Side-chain changes in a minibinder directed at an I36 peptidase inhibitor

The target was a protein of peptidase inhibitor family I36 from Actinomycetes, possibly a single domain of it. The site considered here combines a largely hydrophobic helical stretch near the N-terminus with several loops bearing aromatic, aliphatic and polar side chains.

Target sequence: MLKGALGAAAISVVLATTGAGTASADTSGNSALGREDYPCTLYHFCGWDDLGPNPTNRLIDISGAIPCGWTYDLSSGVRNRISSINNMTSGTWQLKDGATVVFTANESSYGFLPPQAQNNVDNLRFICT

The binder was a helical protein of 83 residues, initially without a reliably predicted position on the target.

Starting binder sequence: NKEDEKFKEENKDEIIKELKELTKEKGVEAIMKAAGVDVNNKSLKKRVKKDVKLLYRNAGKMKSFSEVLERIAAIAEIAKKLQ

This is the structural model for those sequences.
Amino acid sequence: MLKGALGAAAISVVLATTGAGTASADTSGNSALGREDYPCTLYHFCGWDDLGPNPTNRLIDISGAIPCGWTYDLSSGVRNRISSINNMTSGTWQLKDGATVVFTANESSYGFLPPQAQNNVDNLRFICT
Amino acid sequence: NKEDEKFKEENKDEIIKELKELTKEKGVEAIMKAAGVDVNNKSLKKRVKKDVKLLYRNAGKMKSFSEVLERIAAIAEIAKKLQ
């Protein structure tokens, strides 16, 4: 039974007062909840052009508010540049070179990509498990 | 802020226990109801439950009660967008 600060009434008040439609965008955007060396907001999938730790050239920061099976062709400025990631979403991301999955980022995966995937990713696919 | 000061050690363990309870069906449904989504939608319920569990696993890393509430609001917003 929810009794304290997180009870149903408290949850309703929080949603009404915080503007729930912007919560993921308005959270401390650079405040990391996963591995601190690869800062990424909870429920986001982040990727950088740097290997890390503490990479600085962030190329992607995707909200996990996406449906199962969602795919994304990376833009010309981003494709084939991703070298490190942090998956703070509740699903799995397939990092692809064309049709070939070169890395699978399970929930809570973080760090630099293996050599065969570095700078080779041009498409992402989100899998709900 | 006074709610964040309550996130001291004496309150943090209690909040973590409440988050654990929030991962259960009644808590998940409370979030869904607050978000205005159909609590009988099984795929959304599974997603909300996974998102709350992820929050619970990261609860020790929260720096304030306000942060915990913002993450709960994010879960609700994700559910609204996926409905």

All structures and binding outcomes described here were computed, not measured. Each round applied one or more swaps to the running best and was judged against it. Swaps always refer to binder residues.

The first round combined E18->A in helix 1, I31->Q in helix 2 and L55->F in helix 3, and was predicted to be damaging. It removed a charge, made a hydrophobic position polar and added an aromatic ring. Neither design had a dependable placement, so contacts could not explain the decline.

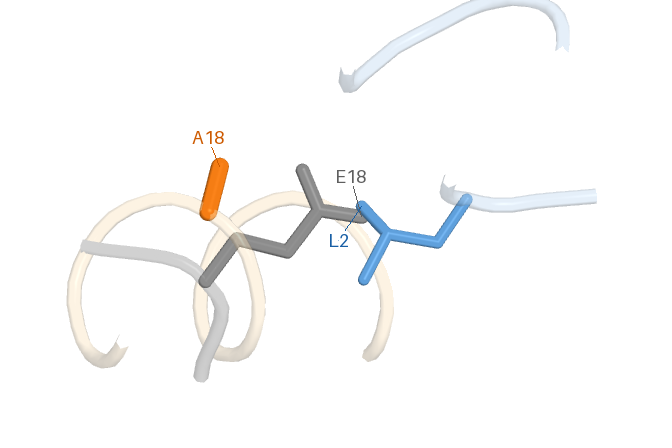
E18->A near target L2, with the two designs overlaid, the old side chain in gray, the new in orange and the target in blue. Each close-up shows one of several predicted models, with close polar atoms joined by dashes; the text goes by what most predictions agree on, which may be fewer bonds.

The second round made K2->E in helix 1 with R71->E and I78->E in helix 4, a set expected to hurt. The binder became considerably more acidic and still found no settled position, leaving the cause unclear.

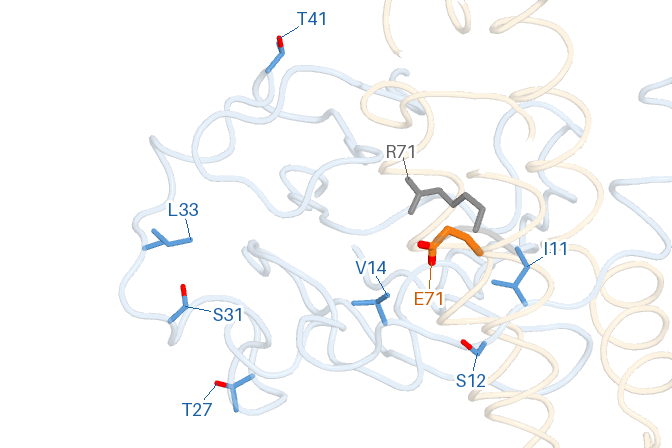
R71->E among target residues including T27, S31, L33 and T41.

With L22->E alone, in helix 1, the modelled interaction got weaker. A charge in place of leucine may have disturbed the binder's own packing, but there was no reliable interface to examine.

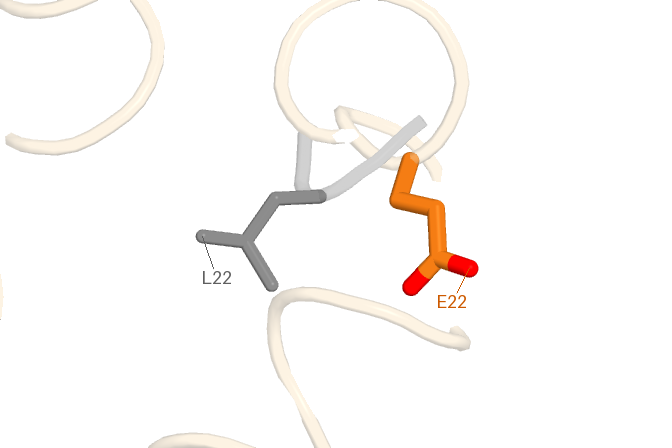
L22->E in an overlay, with no target residue close enough to draw.

The fourth round brought together D13->E in helix 1, E29->K in helix 2 and R71->A in helix 4, and was predicted to be highly advantageous. The binder now adopted a well-defined position. E13 and K29 made no consistent contact with the target, while A71 lightly touched target L42 and Y43. Removing a long, charged arginine may have let helix 4 approach this hydrophobic patch, whereas the glutamate tried earlier would have kept a charge there. No swap was tested separately, however, so the credit belonged to the set. All three were carried forward in the new running best.

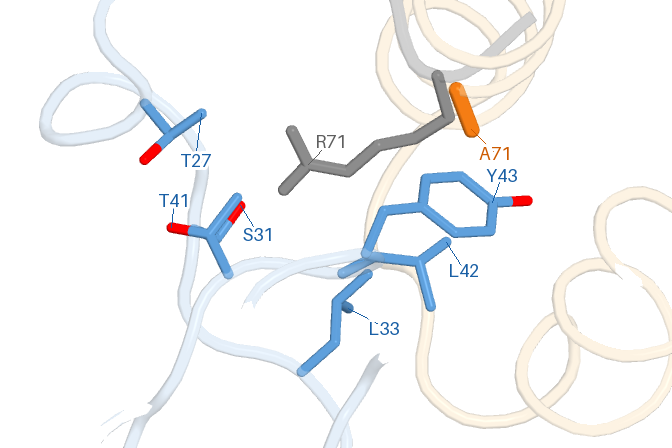
R71->A with target L33, L42, Y43 and neighbouring residues.

Next, I72->K in helix 4 was expected to hurt badly. The isoleucine had rested against A10 of the target's helix, and with lysine the binder could no longer be placed with confidence. An alanine surface offers a charged amine no partner, which probably made lysine a poor substitute.

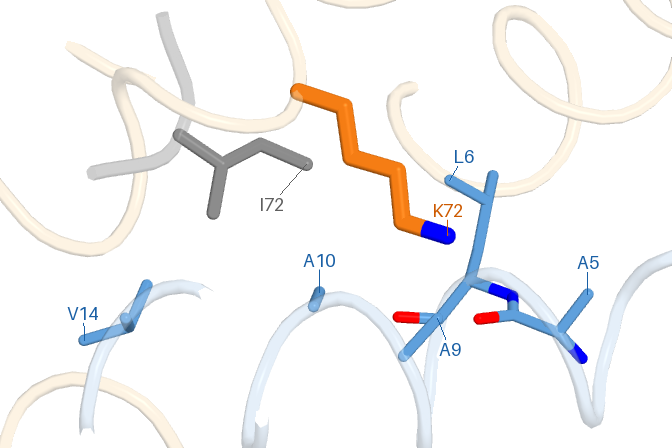
I72->K overlaid near target L6, A9, A10 and V14.

In the sixth round, E18->I, A34->I and E67->Y together made the modelled interaction much weaker. Binder E18 had lain against target L2 and L6 and hydrogen-bonded to the backbone of K3. A34, in helix 2, had contacted target I11, and E67, in helix 4, had grazed target S31 and L33. The variant had no dependable placement. Isoleucine could not supply the side-chain hydrogen bond at 18 and might have crowded position 34, but the effects were not separable.

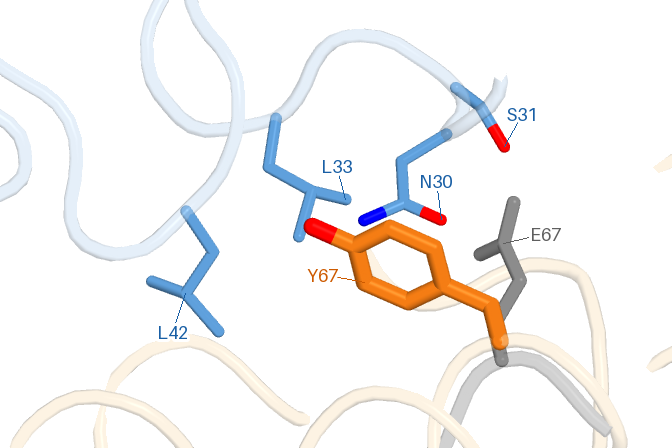
E67->Y overlaid near target N30, S31, L33 and L42.

The combination of R57->Q, I78->L and L82->E was predicted to be severely damaging. R57, in helix 3, had formed a salt bridge with target E107. At the end of helix 4, I78 had nestled against target Y43 and A65, and L82 against I66 and P67. The swaps neutralised the bridging residue, reshaped one hydrophobic side chain and replaced another with a charge. Any of these could have contributed to the loss of a defined binding position.

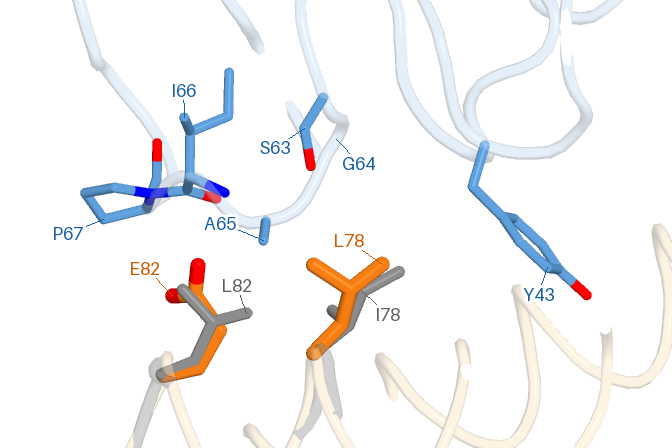
I78->L and L82->E overlaid near target Y43, A65, I66 and P67.

The eighth round, S64->L in a binder loop, was predicted to be tolerated, with essentially no change. Neither residue made lasting contact with the target, so the added hydrophobic bulk apparently had nothing to engage. The serine was retained.

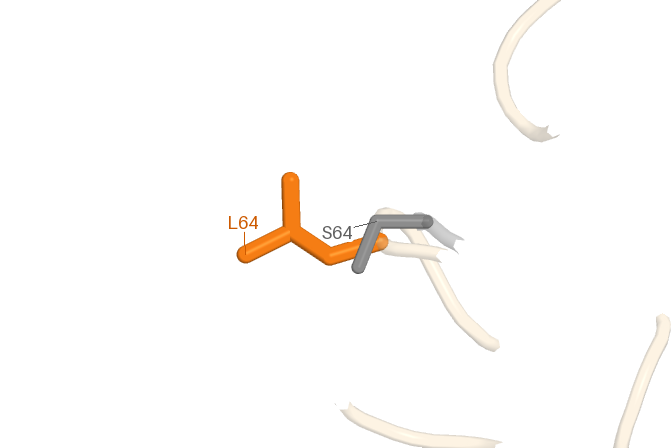
S64->L, with no target residue near enough to be shown.

The ninth round paired D51->W and K61->E in helix 3 with A73->S in helix 4, and the modelled interaction weakened sharply. D51 had sat against target Y43, with a backbone hydrogen bond to that residue and another hydrogen bond to target S90. K61 had been close to the like-charged target R35, and A73 had brushed target V14 and T18. Glutamate at 61 might have relieved a repulsion, but any benefit was hidden in a variant that lacked a reliable placement.

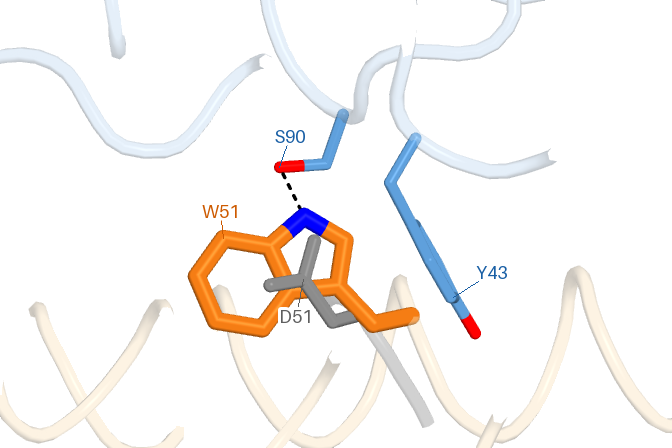
D51->W beside target Y43 and S90.

The single swap L55->K was expected to hurt greatly. The leucine had only lightly touched target L42 and Y43, yet replacing it left the binder's position uncertain. Even a marginal contact may matter when the alternative puts a charge beside a hydrophobic patch.

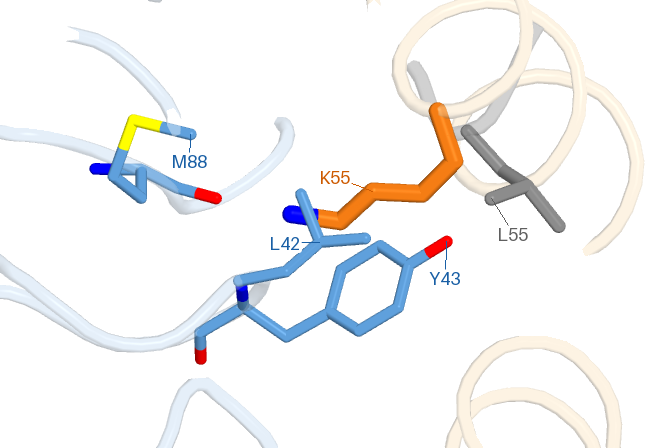
L55->K overlaid near target L42, Y43 and M88.

In the eleventh round, E18->N, L55->F and E70->G were together predicted to be very damaging. The shorter N18 kept only a faint contact with target L2, losing the L6 contact and the hydrogen bond to K3. F55 grazed target L42 and Y43 much as leucine had. Position 70 had no regular target contact before or after, although glycine may have destabilised helix 4. The clearest loss of contact was at 18, but that did not establish it as the cause.

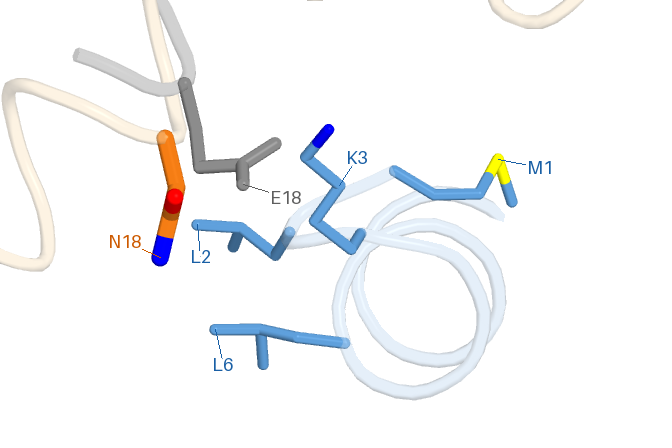
E18->N with target M1, L2, K3 and L6.

When D51->W was made on its own, the modelled interaction became far weaker. The arrangement around target Y43 and S90 gave way to an uncertain placement, showing that this swap alone could account for a loss like that of the ninth round. A bulky indole probably could neither fit the aspartate's space nor reproduce its hydrogen bonding.

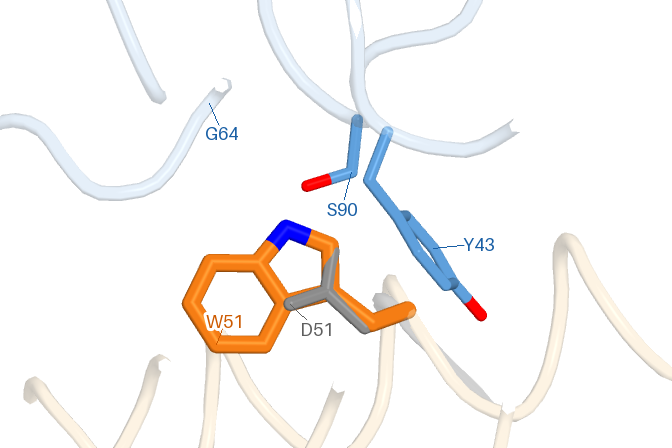
D51->W overlaid near target Y43, G64 and S90.

The thirteenth round, E14->Y in helix 1, was expected to hurt. The glutamate had made no stable contact, whereas the tyrosine lay against target A5 and hydrogen-bonded to its backbone. Binder E67 and L69 also gained packing on target L33 and A9, respectively, but binder K50 lost its hydrogen bond to the backbone of target S90. That bond may have been worth more than the gains; the contacts did not settle the matter.

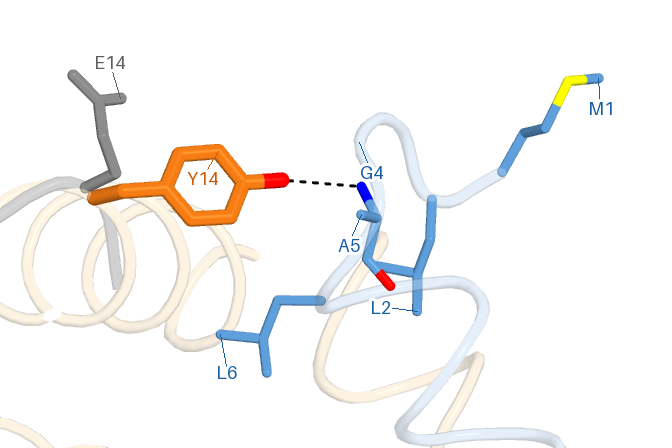
E14->Y with target G4, A5, L6 and nearby residues.

Together, K50->R and L55->R in helix 3 and E77->D in helix 4 were predicted to be strongly damaging. K50 had leaned on target S90 and hydrogen-bonded to the backbones of S90 and T129, while E77 had just reached target T22. No dependable placement remained. Arginine at 55 again put a charge beside target L42 and Y43, so the two conservative swaps could not be judged individually.

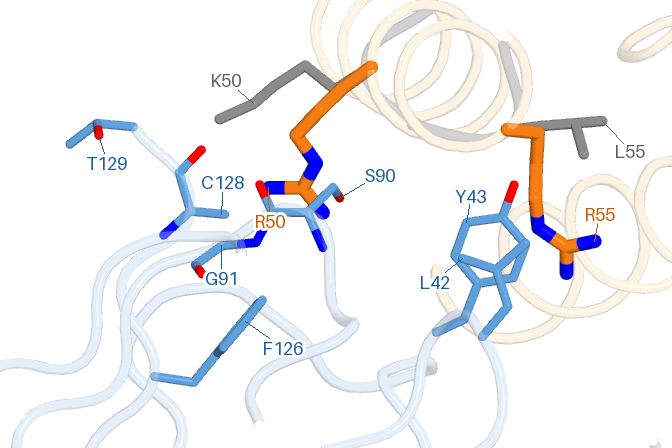
K50->R and L55->R overlaid near target L42, Y43, S90 and T129.

The fifteenth round introduced three lysines, E14->K, L55->K and E70->K, and the modelled interaction got much weaker. The binder took up a different position, in which K55, away from the leucine's former partners, formed a salt bridge with target D50 and a hydrogen bond to the backbone of P53. K70 gained a bond to the backbone of target A32, and position 14 still had no persistent contact. These new polar interactions apparently did not compensate for leaving the earlier arrangement.

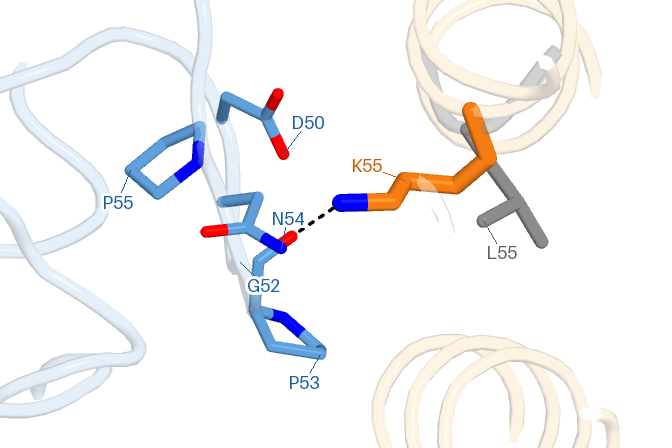
L55->K in an overlay with target D50, P53 and adjacent residues.

The swap K81->D, near the end of helix 4, was predicted to be advantageous. The lysine had packed against target A65, which the aspartate only skimmed. Binder R47 also lost a hydrogen bond to the backbone of target G64, and binder L82 lost its contact with target I66. These losses did not explain the gain, which might instead have reflected a change in local charge or a small adjustment of the helix end. This variant became the running best.

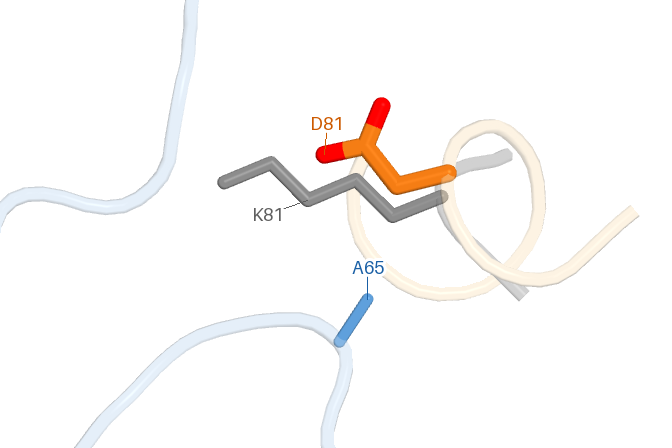
K81->D beside target A65.

In the seventeenth round, A34->E, F65->Y and I72->K were jointly expected to hurt. In the running best, these residues had packed on V14, L6 and A10 of the target's helix, respectively. None of the replacements held a steady contact, the binder shifted, and its M62 came away from target L33. All three swaps added polarity against a nonpolar surface, a plausible mismatch that agreed with the earlier result for I72->K alone.

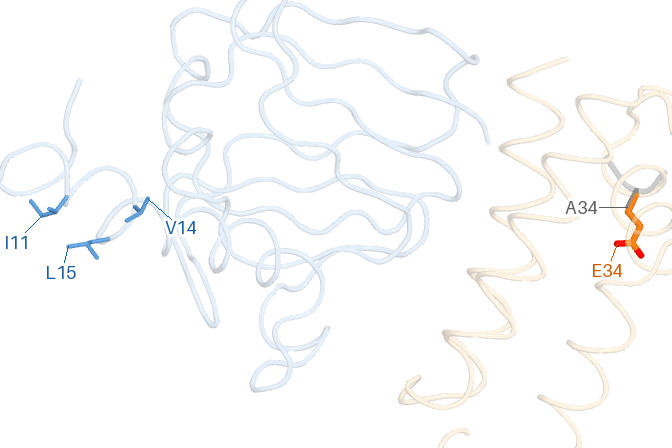
A34->E near target I11, V14 and L15.

The best design overall was therefore that of the sixteenth round, carrying D13->E, E29->K, R71->A and K81->D. Its modelled interaction was far stronger than that of the starting binder, and its interface was predicted with confidence.

Final binder sequence: NKEDEKFKEENKEEIIKELKELTKEKGVKAIMKAAGVDVNNKSLKKRVKKDVKLLYRNAGKMKSFSEVLEAIAAIAEIAKDLQ

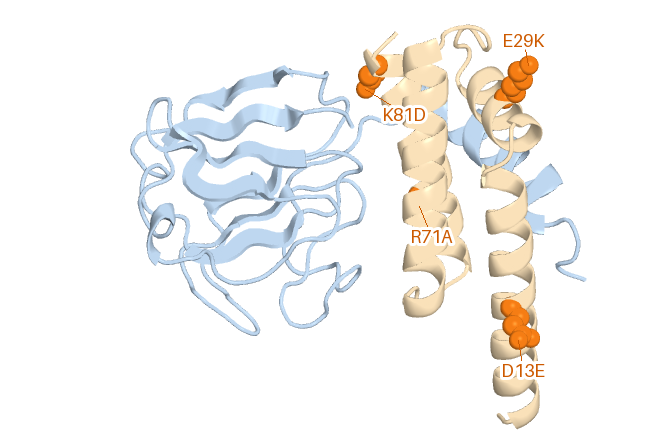
The final complex, with the target in pale blue, the binder in pale orange and the side chains changed from the start as orange spheres.

The predictions favored a binder that covered two hydrophobic regions of this target. Along the target helix, from L6 to V14, they favored nonpolar side chains at binder L19, A30, A34, F65, L69, I72 and A76, with E18 reaching the backbone of target L6. Around target L42, Y43 and the G64 to P67 loop, they favored aliphatic residues at binder L54, L55, A74, I75, I78 and L82. The preferred design also had a small alanine at 71 and an aspartate at 81, though only the latter was tested alone.

Polar contacts completed the predicted interface: a compact D51 at target Y43 and S90, K46, R47 and K50 bonding to the target backbone at T129, I66 and S90, and R57 pairing with target E107. The clearest changes to avoid, on the evidence of single swaps, were lysine at 55 or 72 and tryptophan at 51, followed by glutamate at 22 and tyrosine at 14. Overall, the predictions favored preserving the hydrophobic faces and their flanking hydrogen bonds over adding new contacts at their expense.